The target is the thiamine S protein from Bacteroidota.

Target sequence: MATVIIPTPLRKFTDQQASVKLDAETVQAAIDRLIELYPVLAQHLLDKEGQVRAFVRIFLEDEDILALDGPNTALKSDSTLSIIPAIAGGIDL

Starting minibinder: GPEEERAELKRLRRAILRAALKSGSAEEFKKYKRAALKKLRSPRARETVEGMLELESDDDVRTFLELFLEAAAPQFPGDPEYEEVRRRVRQ

Predicted complex (target, then binder):
Amino acid sequence: MATVIIPTPLRKFTDQQASVKLDAETVQAAIDRLIELYPVLAQHLLDKEGQVRAFVRIFLEDEDILALDGPNTALKSDSTLSIIPAIAGGIDL
Amino acid sequence: GPEEERAELKRLRRAILRAALKSGSAEEFKKYKRAALKKLRSPRARETVEGMLELESDDDVRTFLELFLEAAAPQFPGDPEYEEVRRRVRQ
């Protein structure tokens, strides 16, 4: 199962969980699964078209998925995804 | 170059805090961010901020600021503007 690290401000939408373990083959599948489990989270992470909001970045381990295969980036059973605001994740913080 | 980009991004983080302090609404917040975007020279910094102009509601801005504050905390130890934004967002 892959692990999605939930940033502190969003944990109120994931039953106070700091992370969520998911069965998913790709980053997009993991996001879809996360939203299926916690539908309220969608309004904070996704735009009206169902795409990840421009101010949100997804990291696989320490790499922005935009530097990989984007939503199609493959996951392993020990993969860790992080949800990070774009300015912090794409900028040397 | 990379040093100029890093300096611009550092200024952008400060500008976000100040915009949050001066804004009472998502529309006011977007105006401050739009003005800051005009001062950015590096394409990477401009592209990053342009995506952030998609914030549409006060809830969007609150979610963005909560995420920003958590990620940027190491950059602002003991900073009065940072702490005031954090206090306001938690209200």

Every structure and effect described here comes from a computer model's assessment of the interface, not from measurement.

The first variant, R13Y, left predicted affinity about where it started. In the binder's first helix, Arg13 had only grazed the target's Ile87 and Leu93, whereas the tyrosine ring settled against target Ile87 and Ile91. Elsewhere, binder Leu67 traded target Leu10 for Phe55, and binder Ala71 came away from target Pro85. The gains and losses may have cancelled. The starting design remained the incumbent, the best design so far and the base for the next swap.

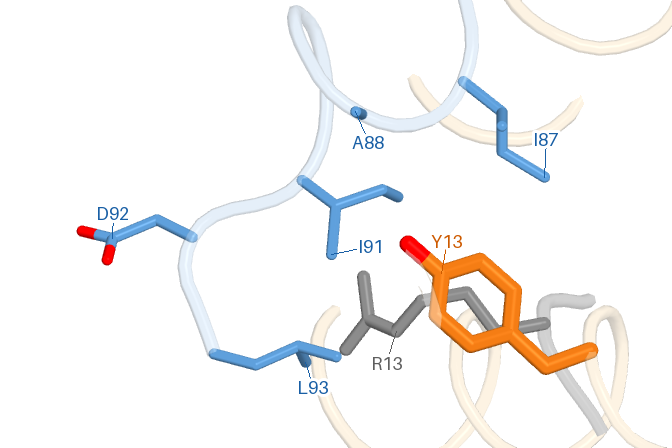
R13Y near target Ile87, Ile91 and Leu93, with the old side chain in gray, the new one in orange and target residues in blue. Each close-up shows one of several predicted models, with close polar atoms joined by dashes; a bond that most other predictions lack is treated as absent in the text.

R44L, in the binder's third helix, also made no real difference to predicted affinity. The arginine had brushed target Ile91, and the leucine was similarly loose beside target Arg57 and Ala86. Binder Arg13 picked up a hydrogen bond to the backbone of target Ile87, but the new hydrophobic side chain apparently found little to bury itself against. The swap was set aside.

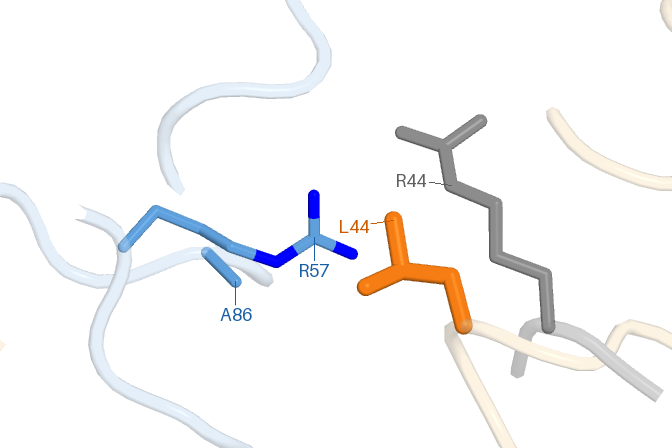
R44L beside target Arg57 and Ala86, with the old binder overlaid on the new pose.

With T48I+E66A, predicted affinity was higher, and the pair went into the incumbent. In the third helix, binder Thr48 had rested on target Ile87 alone, while isoleucine reached Phe55 and Ala86 as well, a natural match for that nonpolar patch. In the fourth helix, binder Ala66 kept the glutamate's contact with target Pro9 but gave up its salt bridge to target Lys12.

The surroundings shifted too. Binder Arg13 gained a hydrogen bond to the backbone of target Ile87, and binder Asp60 exchanged a salt bridge with target Arg53 for a hydrogen bond to Gln43. Binder Arg44 drew near the similarly charged target Arg57, and binder Leu67 left target Pro85. Broader hydrophobic contact at position 48 is a plausible explanation, but the swaps came together, so neither can take the credit alone.

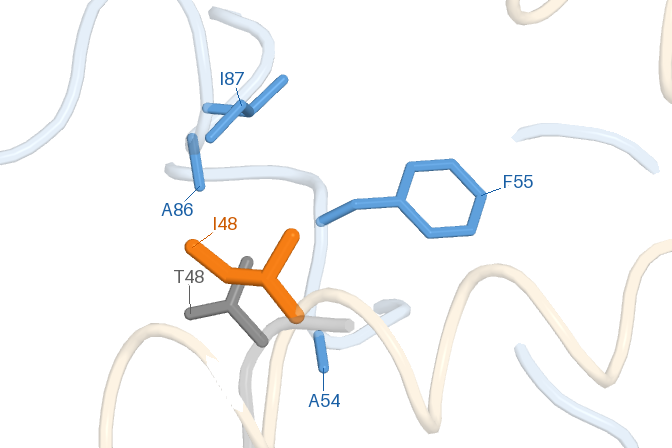
T48I among target Ala54, Phe55, Ala86 and Ile87, with the old binder overlaid on the new pose.

A72I lowered predicted affinity and was dropped. Binder Ala72, in the fourth helix, had made only glancing contact with target Ala88, and the larger isoleucine did no more. The contacts do not explain the loss, although a side chain that branches at its beta carbon is generally less comfortable in a helix than alanine.

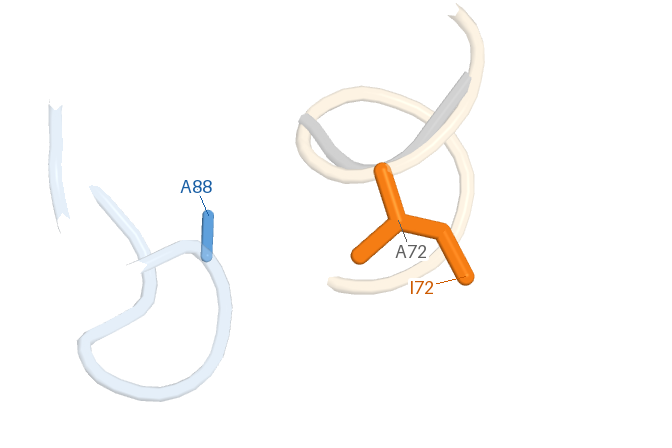
A72I next to target Ala88.

Predicted affinity held roughly steady with E70D, also in the fourth helix. Binder Glu70 had lain against target Thr8 and hydrogen bonded to both its side chain and its backbone. Aspartate, a carbon shorter, lost those bonds and leaned on target Pro9 instead. The new contact may have compensated, or the bonds may have been worth little, as is common where water competes for the same partners. The incumbent kept Glu70.

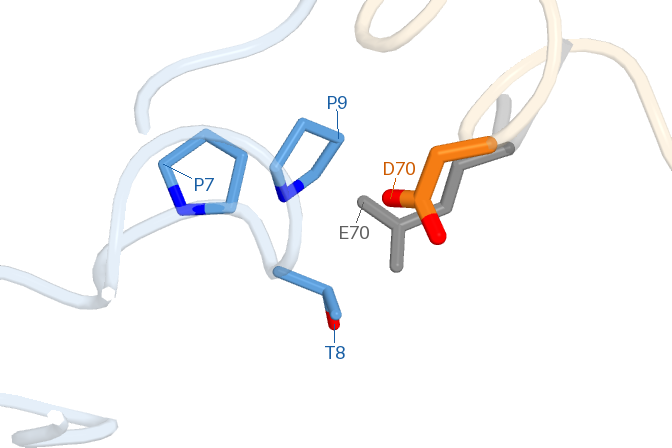
E70D alongside target Pro7, Thr8 and Pro9.

The same shortening in the third helix, E54D, gave lower predicted affinity. Binder Glu54 had been close to the target's negatively charged Asp47 and Glu49, and aspartate stayed near only Asp47, which might have been expected to ease repulsion. Binder Phe64 also gained contact with target Ile87. However, the hydrogen bonds from binder Arg13 to the target's Ile87 backbone and from binder Asp60 to target Gln43 disappeared. Those indirect losses may have outweighed any relief, and Glu54 stayed.

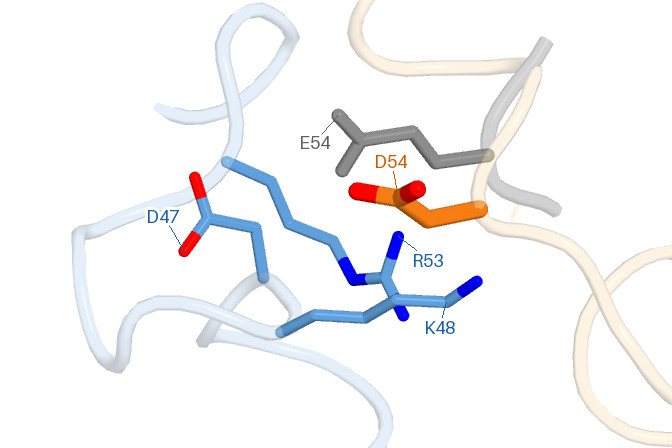
E54D with target Asp47, Lys48 and Arg53.

D60N, in the fourth helix, was essentially level with the incumbent in predicted affinity. Binder Asp60 had hydrogen bonded to target Gln43, while asparagine merely skimmed target Gln43, His44 and Arg53. Removing both the charge and the bond at no apparent cost suggested that the aspartate contributed little on balance. The swap was not kept.

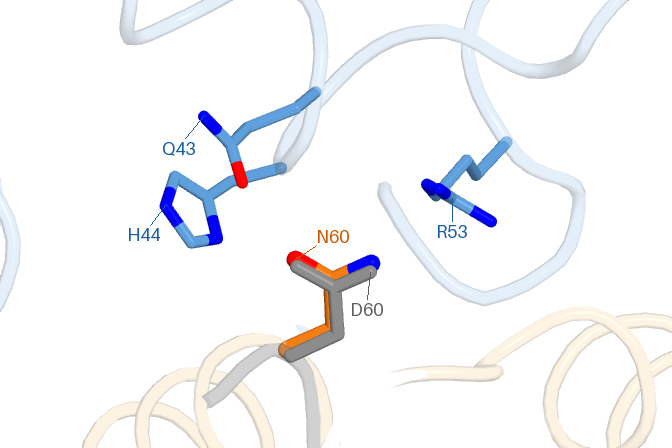
D60N near target Gln43, His44 and Arg53.

At the same position, D60L raised predicted affinity and became the new incumbent. Leucine gave up the hydrogen bond as well, but it nestled against target Gln43 and His44. Although both are polar, glutamine's carbon chain and histidine's ring offer surfaces that a hydrophobic side chain can cover. Since neutral asparagine had changed nothing, the benefit probably came from that closer fit more than from removing the charge.

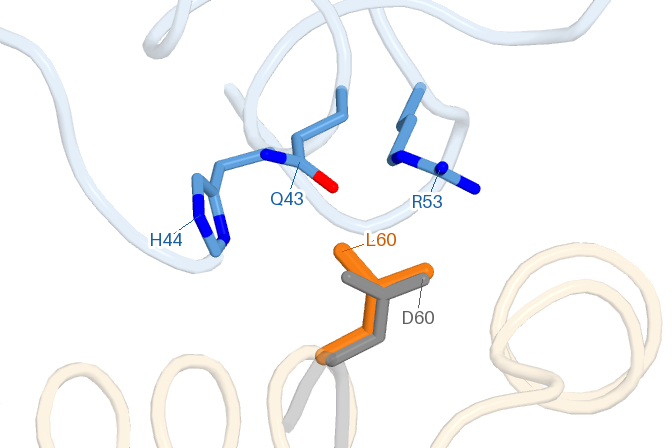
D60L near target Gln43, His44 and Arg53.

I48L produced no clear change in predicted affinity. Binder Ile48 had spanned target Phe55, Ala86 and Ile87, and leucine held on to Phe55 and Ile87 while letting go of Ala86. In this setting, covering the large hydrophobic side chains seemed to be enough. Isoleucine remained in the incumbent.

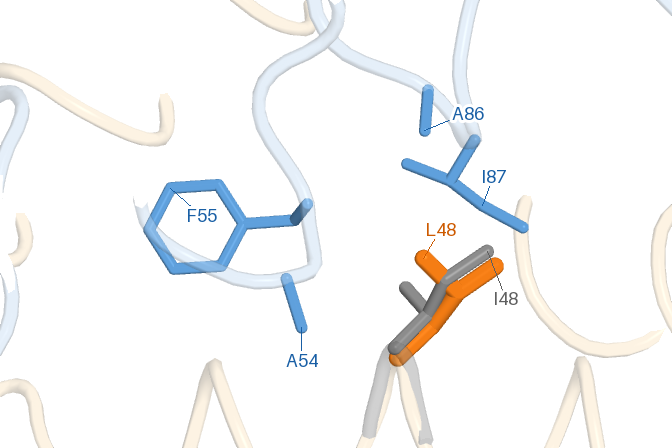
I48L among target Ala54, Phe55, Ala86 and Ile87.

Predicted affinity fell with R44V, so the arginine was retained. Binder Arg44 had been in light contact with target Arg57 and Ala86, but valine made no lasting contact, and binder Ile48, a helical turn away, lost its hold on target Phe55. Leucine had been tolerated at position 44 in the starting design, so losing the positive charge is an unlikely explanation by itself. The short, beta-branched valine may instead have disturbed how the third helix met the target.

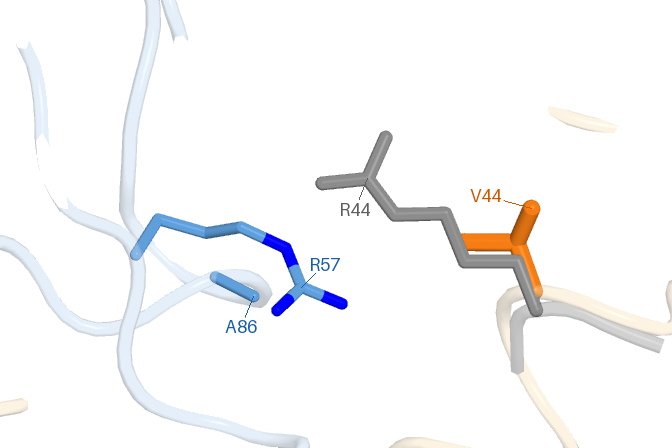
R44V with target Arg57 and Ala86.

Next door, A45F came out higher in predicted affinity and was carried forward. Binder Ala45 had no consistent contact with the target, whereas phenylalanine was long enough to lie against target Ile87. Binder Leu67 also regained target Pro85. In exchange, binder Arg13 no longer pressed against target Ile87, binder Glu47 left target Ala54, and binder Glu54 lost a salt bridge to target Arg53. Enclosing the hydrophobic Ile87 with an aromatic ring appeared to be worth those losses.

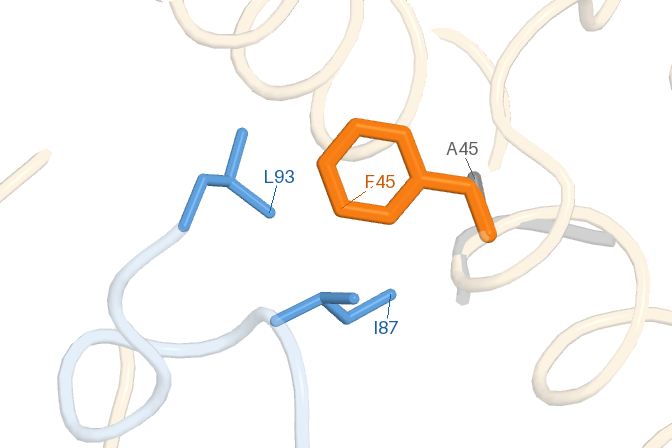
A45F with target Ile87 and Leu93.

M52Y, further along the third helix, had lower predicted affinity than the incumbent. Binder Met52 had touched both Phe55 and Ile87 on the target. Tyrosine kept Phe55 and added a hydrogen bond to the backbone of target Ala86, but it lost Ile87. Binder Ile16 and Phe45 came off Ile87 too, though binder Arg13 moved onto it. The rigid ring probably disrupted a cluster that flexible methionine could fit into, at a cost the new bond did not repay. Met52 was kept.

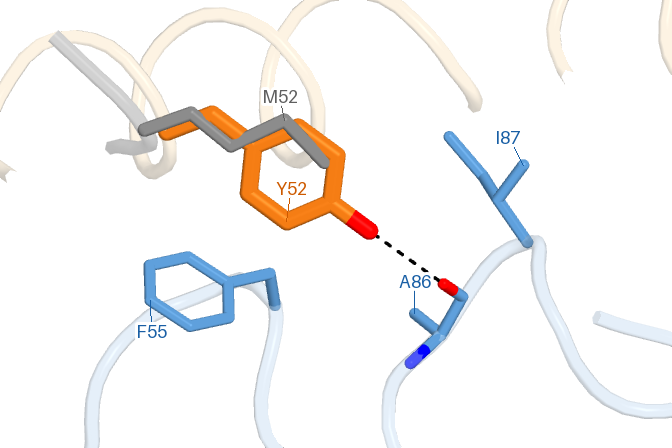
M52Y beside target Phe55, Ala86 and Ile87.

For K33M, in the binder's second helix, predicted affinity was higher, making this variant the incumbent. Neither lysine nor methionine made a stable contact with the target, and the only change at the interface was that binder Ile16 parted from target Ile87. The contacts do not account for the gain. An effect on the binder's own fold is possible, but that is conjecture.

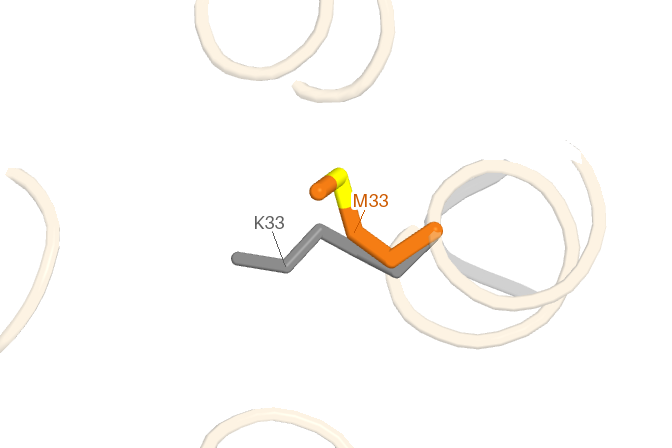
K33M, with no target residue close enough to be drawn.

I48L was then tried on this incumbent, and predicted affinity was lower. This time leucine kept target Ala86 and Ile87 but took up Ala54 in place of Phe55. Binder Phe45 lost target Ile87, even as binder Ile16 and Met52 gained it and binder Leu9 reached target Ile91. The earlier, neutral I48L had preserved the Phe55 contact and predated Phe45 and Met33, which suggests that the shape needed at position 48 depended on the rest of the binder. Ile48 stayed in place.

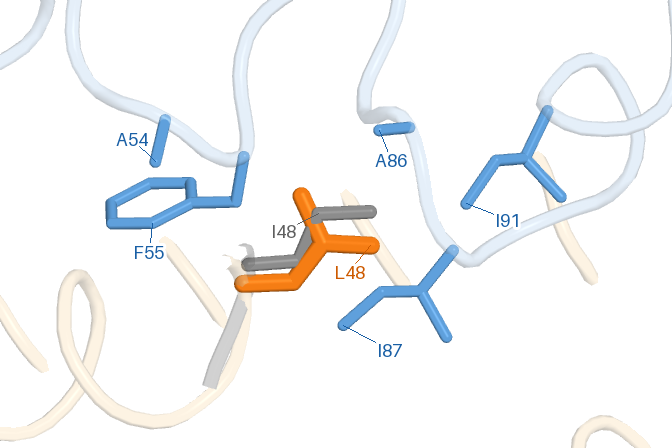
I48L with target Ala54, Phe55, Ala86, Ile87 and Ile91.

Reversing a charge in the first helix with R6E left predicted affinity much the same. Binder Arg6 had not engaged the target in any sustained way, and glutamate only just reached target Ile91. The position seemed too peripheral for its charge to matter, and the incumbent was unchanged.

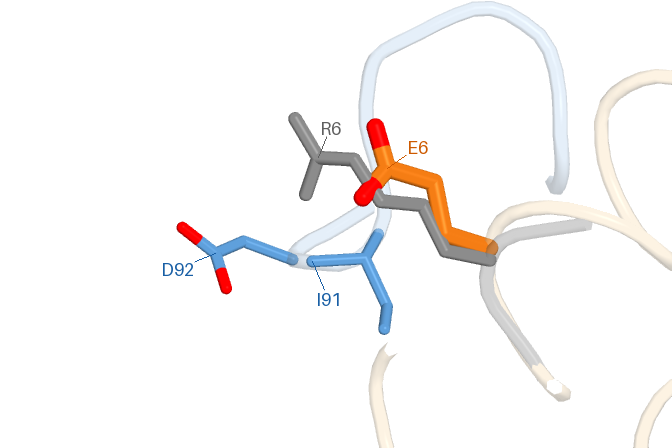
R6E near target Ile91 and Asp92.

R13V brought predicted affinity down and was discarded. Binder Arg13 had donated a hydrogen bond to the backbone of target Ile87, which valine's side chain cannot do, and valine made only faint contact with that residue. Binder Leu9 gained target Leu93, but binder Phe45, Met52 and Ala72 separated from target Ile87, Phe55 and Ala88, respectively. Tyrosine had been tolerated here in the starting design, so the position may need enough reach to engage this target loop, whether by bonding or by packing.

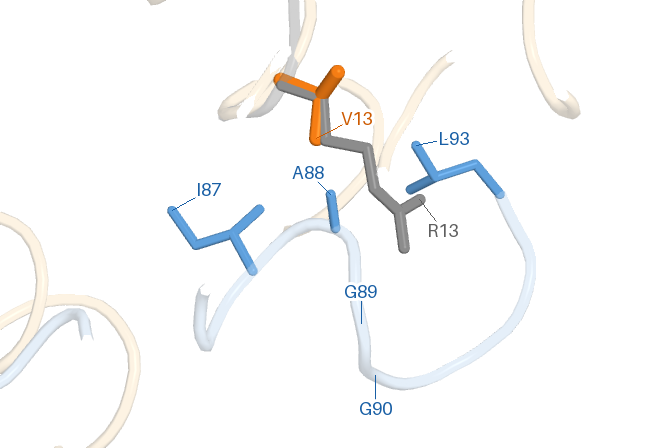
R13V beside target Ile87, Ala88, Gly89, Gly90 and Leu93.

The best design overall carried K33M+A45F+T48I+D60L+E66A. Its predicted affinity was far higher than that of the starting design, and its interface was modelled with confidence.

Final sequence: GPEEERAELKRLRRAILRAALKSGSAEEFKKYMRAALKKLRSPRFREIVEGMLELESDDLVRTFLALFLEAAAPQFPGDPEYEEVRRRVRQ

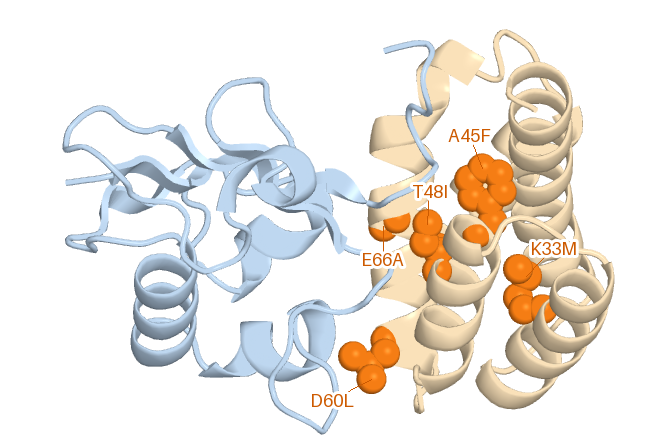
The whole final complex, with the target in pale blue, the binder in pale orange and the side chains that differ from the start as orange spheres.

For this target, the predictions favored hydrophobic cover for Phe55 and Ile87, both in loops. Binder Leu9, Leu12, Phe45 and Ile48 surrounded target Ile87, while binder Ile48, Met52, Leu55 and Phe64 covered target Phe55. The preferred binder combination was an aromatic ring at 45, isoleucine at 48 and flexible methionine at 52, with a long side chain at 13, such as arginine, to reach the target's loop.

The binder's fourth helix carried most of the remaining interface. Leucine at 60 was favored over aspartate or asparagine against target Gln43 and His44, with binder Thr63 also on His44. Binder Leu67 lay across target Pro7, Pro9, Leu10 and Pro85, and binder Phe68, Ala71 and Ala72 gathered around target Ala88. Alanine sufficed at binder position 66, either acidic residue served at 70, and methionine was preferred to lysine at 33, away from the interface.

The predictions disfavored valine at binder positions 13 and 44, isoleucine at 72, tyrosine at 52, aspartate at 54 and, once Phe45 and Met33 were present, leucine at 48. Several salt bridges and hydrogen bonds could be given up without lowering predicted affinity, whereas variants that pulled binder Phe45 off target Ile87, or binder residue 48 off target Phe55, were predicted to bind more weakly.